The target is a bacterial MaoC-like domain-containing protein.

Target sequence: MTDFHVSVGECYTFSKTVSESDVYLFAGLTGDLAPNHVNEAMMAKTSYGARIAHGALLVGFMSTASTHVIGANDAENETAVSLGYDKVRFLAPVYFGDTVTVTYSIDRIDPERRRSEADIKVTNQAGVLVAVARHILKWVPNS

Starting nanobody, numbered sequentially rather than by an antibody scheme: EVQLVESGGGLVQAGGSLRLSCVASGIAVDAGPMAWYRQPPGNERDWVATIFYDELFYADSVKGRFTVSRDNAKNTLYLQMNSLEPEDTATYYCWDSVATIWGQGTLVTVSS

A model of the two together, with the target as the first chain:
Amino acid sequence: MTDFHVSVGECYTFSKTVSESDVYLFAGLTGDLAPNHVNEAMMAKTSYGARIAHGALLVGFMSTASTHVIGANDAENETAVSLGYDKVRFLAPVYFGDTVTVTYSIDRIDPERRRSEADIKVTNQAGVLVAVARHILKWVPNS
Amino acid sequence: EVQLVESGGGLVQAGGSLRLSCVASGIAVDAGPMAWYRQPPGNERDWVATIFYDELFYADSVKGRFTVSRDNAKNTLYLQMNSLEPEDTATYYCWDSVATIWGQGTLVTVSS
Repeated sequence: MTDFHVSVGECYTFSKTVSESDVYLFAGLTGDLAPNHVNEAMMAKTSYGARIAHGALLVGFMSTASTHVIGANDAENETAVSLGYDKVRFLAPVYFGDTVTVTYSIDRIDPERRRSEADIKVTNQAGVLVAVARHILKWVPNS
Repeated sequence: EVQLVESGGGLVQAGGSLRLSCVASGIAVDAGPMAWYRQPPGNERDWVATIFYDELFYADSVKGRFTVSRDNAKNTLYLQMNSLEPEDTATYYCWDSVATIWGQGTLVTVSS
């Protein structure tokens, strides 16, 4: 039916418990050592009450979900690259020990421009929406 | 003790309006993100709207019809619902990110 690498209606999920090691590896790798991610005593004095994960770490998990889409759909003569994420919003904090689930849903394709667009929702174990974004993949010729 | 108490639900005809209230106790409504969710009969709980300071976010299904707001003096979160449709029938819950708690819910029924 579809003449493109992916189809409207394709949906993939990725789920992971966010550990202290995840956050500290991300902080060390990126240099983002903001106290809200690494200083438990300071965060205990705020309304958050505890350290929280980087919002940007969740974008990394969104990238994981897109890799599942690419891996499920072999593309002859083209390579999928991430063109960007639009309207990334972090709607609730993610605490250490929370399990997040990324739901990546393709809702538009543009075969002329060799693109797909996906709606991304990230929820925690209580069904709370913690992040949203829109992801754009571009398929480019191998040579 | 932190509590969230929703009110303002009821029966309304399609095209009508309702305003829901969520009165918070033991925590300020501006301490962190707060949100409205809804659970249609027999379905999962769906996100409706989030407010964090002056930032307002809405589910696509309610944009232009619903408005989230708060009154810090009354420590109350509001959801103004206009142009109601039968698909808006659900139990509506407010949720607080800081205390990680839900209210008890208030039922909204939209008749055709």

All structures and effects here are computed predictions, unverified by experiment.

The first candidate is V98T, in the binder's CDR3, where valine rests against target S47. The change seems to do nothing for predicted binding. Threonine, similar in shape, makes the same contact, and the starting design remains the incumbent.

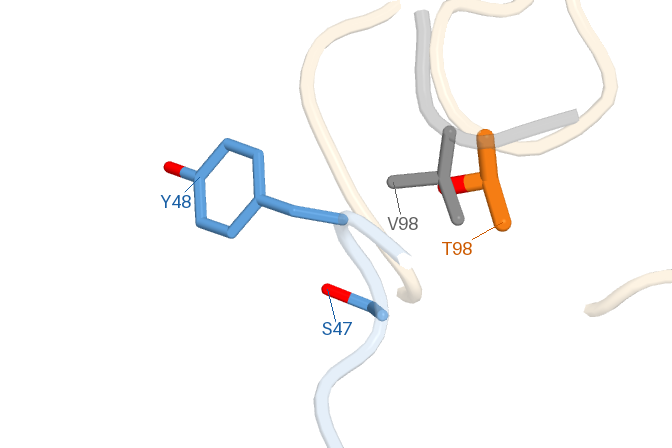
V98T near target S47 and Y48, with the old side chain gray, the new one orange and target residues blue. In every panel, a dashed line is a polar contact in that particular model; the description keeps to bonds found in a majority of the models.

Next is S97Y+T100W, also in CDR3. S97 grazes target P93 and Y95, while T100 has no lasting contact. Scoring the pair suggests far poorer binding. The model cannot place this candidate reliably; two large aromatics may crowd the loop, though neither can be blamed alone.

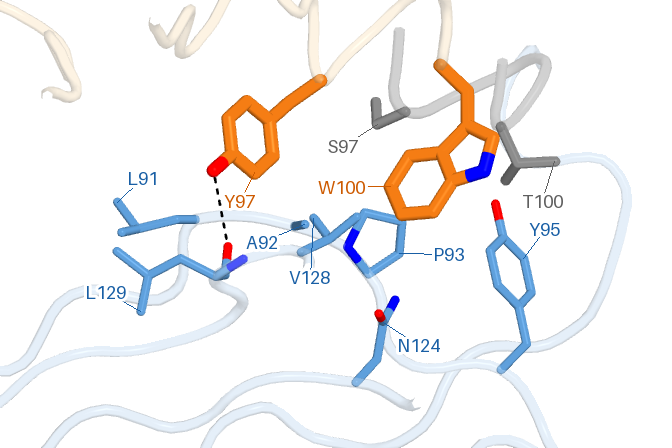
S97Y+T100W with target L91, A92, P93, Y95, V128 and L129.

Y53G removes a CDR2 side chain that has no steady target contact. My read on the prediction: probably a gain in affinity. Glycine makes no contact either, but the pose shifts. Binder P33 and F52 replace W47 and F57 against target L91, binder W47 reaches target K121, and binder A31 loses its backbone hydrogen bond to target S47. The benefit is presumably indirect, and this becomes the incumbent.

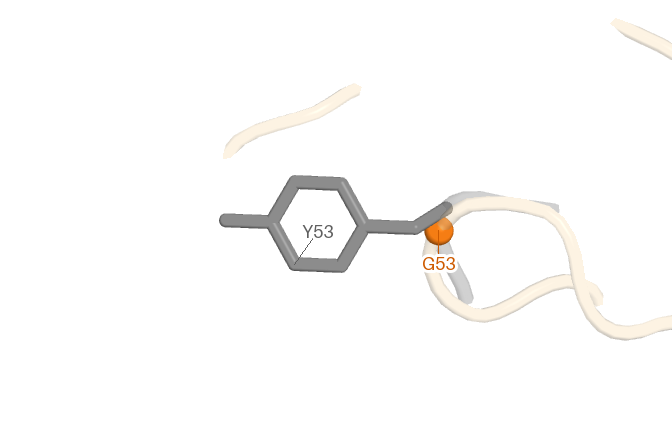
Y53G, with the old binder laid onto the new pose and no target residue close enough to draw.

E55P+F57Y+S97Y spans CDR2 and CDR3. E55 forms a salt bridge with target R89, F57 lies against target R89 and V132, and S97 brushes target Y48 and L91 through P93. From what the model says, the combination likely diminishes binding sharply. No dependable pose emerges. Proline removes the charge and constrains the backbone, but either tyrosine could also be responsible.

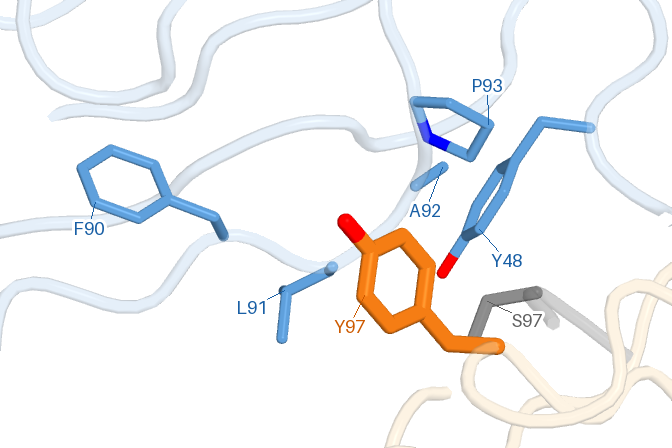
S97Y with target Y48, F90, L91, A92 and P93.

T50R alters a CDR2 threonine that sits against target L91. The predicted verdict is a severely impaired binder, with no trustworthy pose. A long, positive side chain probably fits badly beside that leucine and near target R89.

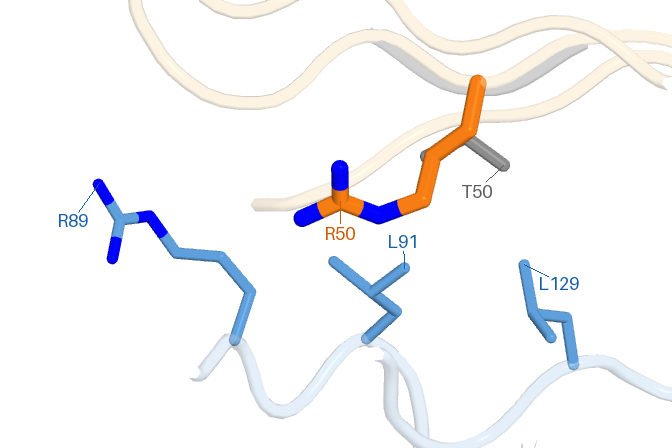
T50R laid onto the earlier design's pose, with target R89, L91 and L129.

E55W replaces only the glutamate that lies along target R89 and pairs with its charge. Put simply, the binder is expected to stick less tightly. Its placement becomes uncertain, which suggests that aromatic bulk is no substitute for the salt bridge.

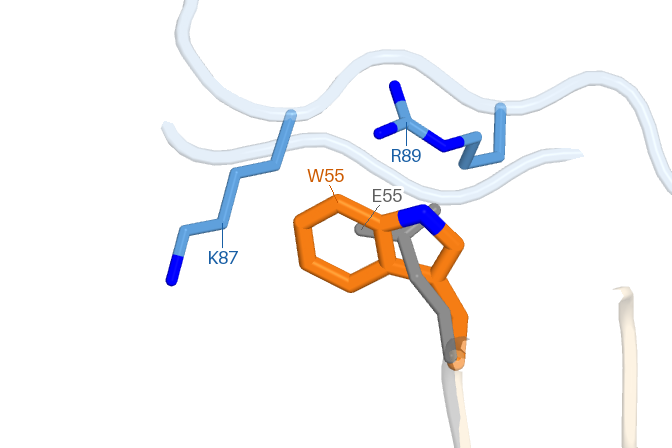
E55W with target K87 and R89.

W95L+V98H returns to CDR3. Binder W95 contacts target A92 and V128, and the V98 backbone hydrogen-bonds to target S47. The pair seems to leave modelled binding about the same. Leucine keeps only V128, while histidine hydrogen-bonds to S47 and leans on it and target Y48. Gains and losses may cancel, and the incumbent stays.

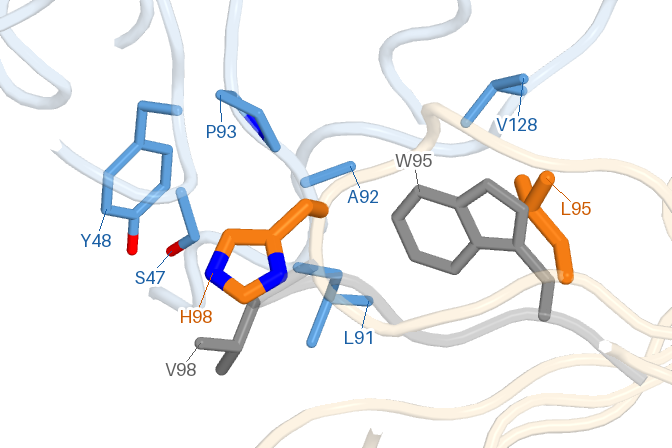
W95L+V98H with target S47, Y48, A92, P93 and V128.

T50V+E55N changes the CDR2 threonine against target L91 and the glutamate paired with target R89. Scoring it suggests poorer binding, and the pose is unresolved. Neutral asparagine cannot form the salt bridge, which fits the E55W result, although the valine's share is unknown.

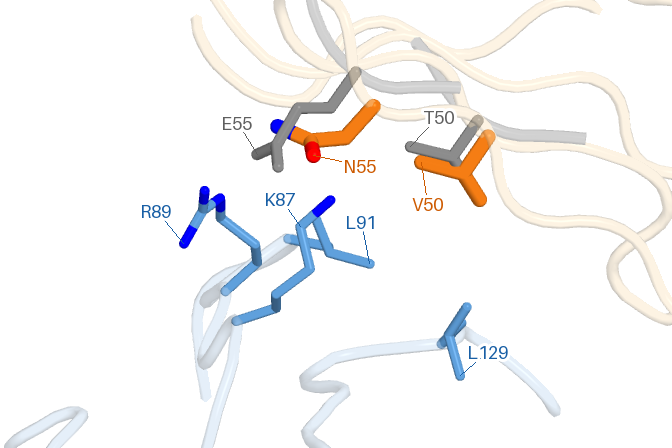
T50V+E55N with target K87, R89, L91 and L129.

F52L swaps a CDR2 ring that rests on target R89 and L91. I read the model as showing a probable gain in affinity. Leucine keeps the same partners, so contacts alone do not explain it; a smaller, flexible hydrophobe may simply fit better. F52L joins the incumbent.

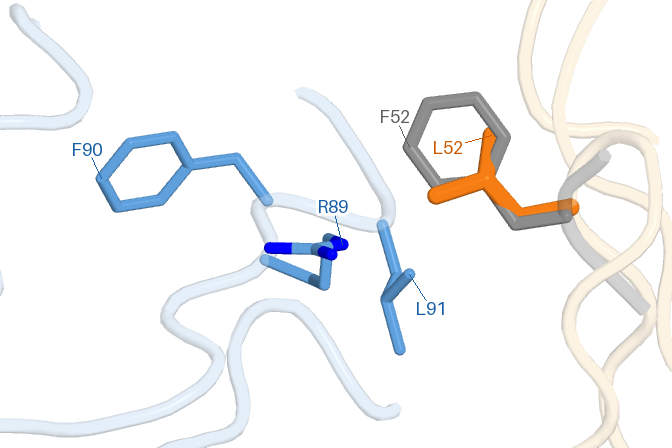
F52L with target R89, F90 and L91.

L56T+A99G changes a CDR2 and a CDR3 residue, neither in steady contact with the target. According to the model, it likely has no effect on binding. The replacements also stay clear of the interface, and neither is kept.

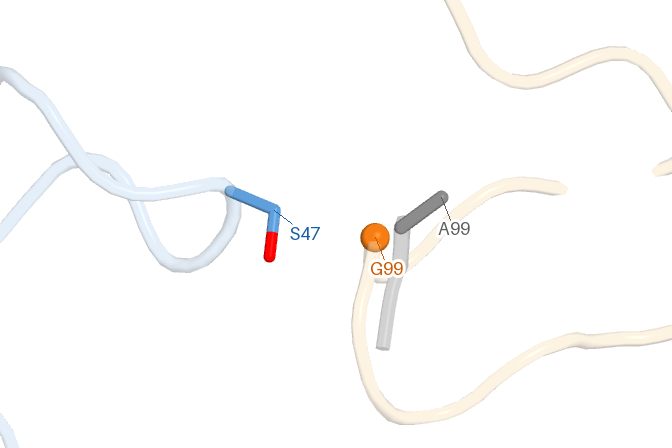
A99G near target S47.

G53Y+L56T+F57L lies wholly in CDR2. G53 and L56 have no stable partners, while F57 touches target R89 and V132. The computed verdict is an improved binder, and all three mutations carry forward. The restored Y53 skims target Y48, T56 stays free, and L57 retains only R89. Binder V98 loses its hydrogen bond to target S47, and binder T100 leaves target P93. These contacts do not explain the gain. Leucine may suit R89 better than a ring, but its effect is not isolated.

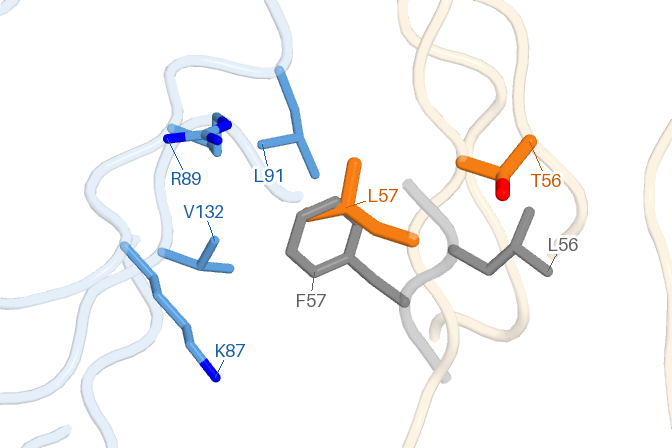
F57L and L56T with target K87, R89, L91 and V132.

P33A+L57F changes a CDR1 proline that grazes target L91 and the leucine on target R89. In short, the binder is predicted to hold far less tightly. Yet contacts are added: A33 settles on L91, F57 regains target V132, binder E55 lies along R89, and binder T100 returns to target P93. They do not account for the loss, which could reflect the missing proline's rigidity, the returning ring, or both.

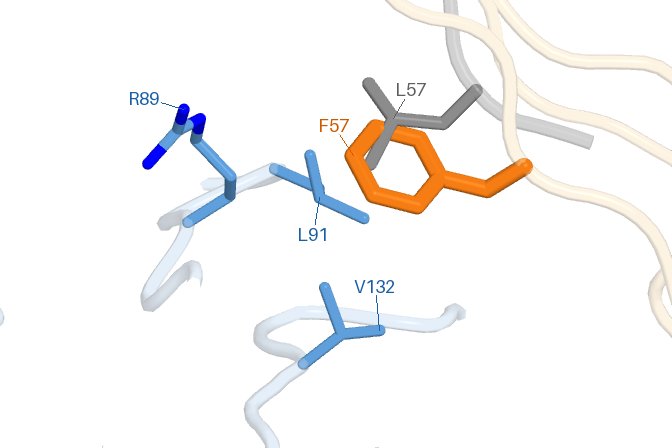
L57F with target R89, L91 and V132.

W95L+V98S replaces the CDR3 tryptophan on target A92 and V128, along with a valine that now only brushes target S47. The change seems to help predicted binding, and becomes the incumbent. L95 keeps V128, S98 makes a backbone hydrogen bond with target Y95, and binder A99 settles on target P93. Since W95L gave no net gain alongside histidine, the small serine may be what lets the loop seat, though the CDR2 background also differs.

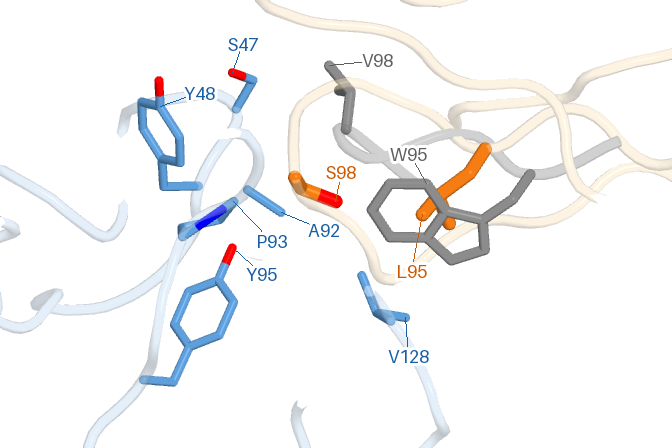
W95L+V98S with target S47, Y48, A92, P93, Y95 and V128.

L57Y changes just the CDR2 leucine against target R89. Scoring it points to much poorer binding. Tyrosine reaches target L91 as well as R89, and the pose shifts. Binder A31 hydrogen-bonds to target S47 and binder S98 meets target P93, but binder Y37 loses its packing on target V128, while L52 and the E55 salt bridge both lose R89. The ring seems to displace more valuable interactions than it creates.

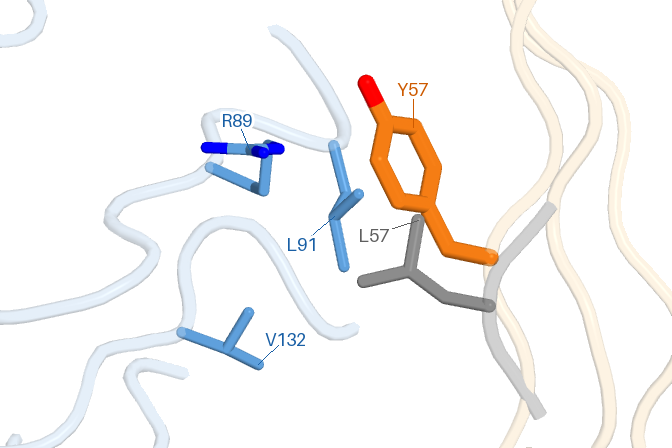
L57Y with target R89, L91 and V132.

L52F+S97T alters the CDR2 leucine on target R89 and a CDR3 serine that skims target S47, Y48 and P93. My read on the model: probably a large loss in affinity. F52 only grazes Y48, and T97 contacts target A92. Binder E55 loses its salt bridge, and binder A99 leaves P93. This agrees with the earlier preference for leucine at 52, though threonine may contribute.

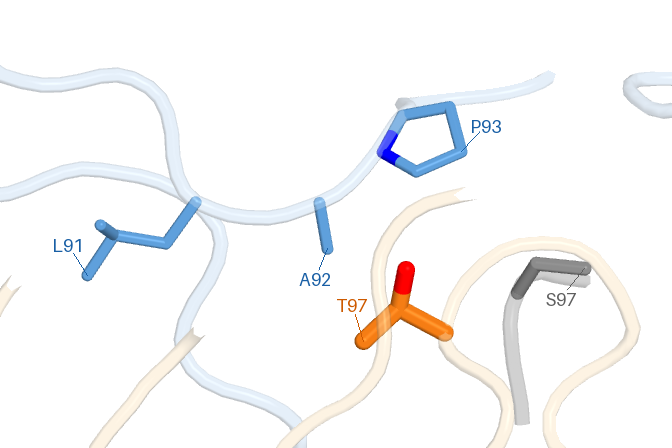
S97T, with the old binder laid onto the new pose, near target L91, A92 and P93.

I27A shortens a CDR1 residue in glancing contact with target S47. The model says it likely diminishes binding. Alanine makes no steady contact, binder S97 moves onto target A92, and binder A99 leaves target P93. Isoleucine may support the neighboring loops more than it grips the target.

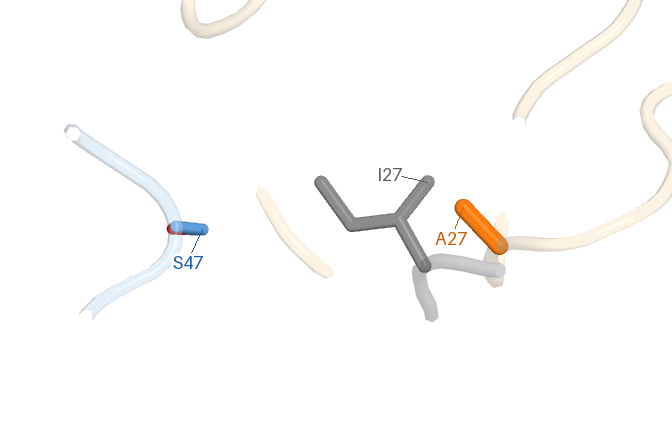
I27A near target S47.

The best design carries F52L+L56T+F57L+W95L+V98S, with Y53 restored. It is predicted to bind far better than the start, through a confidently modelled interface.

Final sequence: EVQLVESGGGLVQAGGSLRLSCVASGIAVDAGPMAWYRQPPGNERDWVATILYDETLYADSVKGRFTVSRDNAKNTLYLQMNSLEPEDTATYYCLDSSATIWGQGTLVTVSS

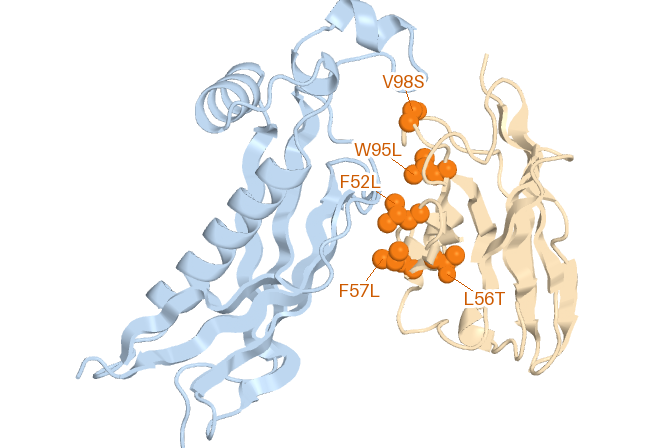
The final complex, with the target pale blue, the binder pale orange and side chains that differ from the start as orange spheres.

The predictions favor a binder that meets target R89 with an acidic residue at 55 and leucines at 52 and 57. The target's hydrophobic L91, V128 and L129 want nonpolar cover: binder W47 and T50 lie on L91, Y37, L95 and W102 lie on V128, and L129 takes packing from W47 and a backbone hydrogen bond from Y37. Target P93 and Y95 appear to suit a CDR3 of small residues, with binder S98 hydrogen-bonding and A99 and T100 packing.

The predictions argue against removing the charge at binder 55, putting arginine at 50, placing rings at 52 or 57, or trimming I27. Enlarging S97 and replacing P33 also look risky, although both were tried only alongside other mutations. An added contact is a poor guide here, especially when it costs the salt bridge to target R89.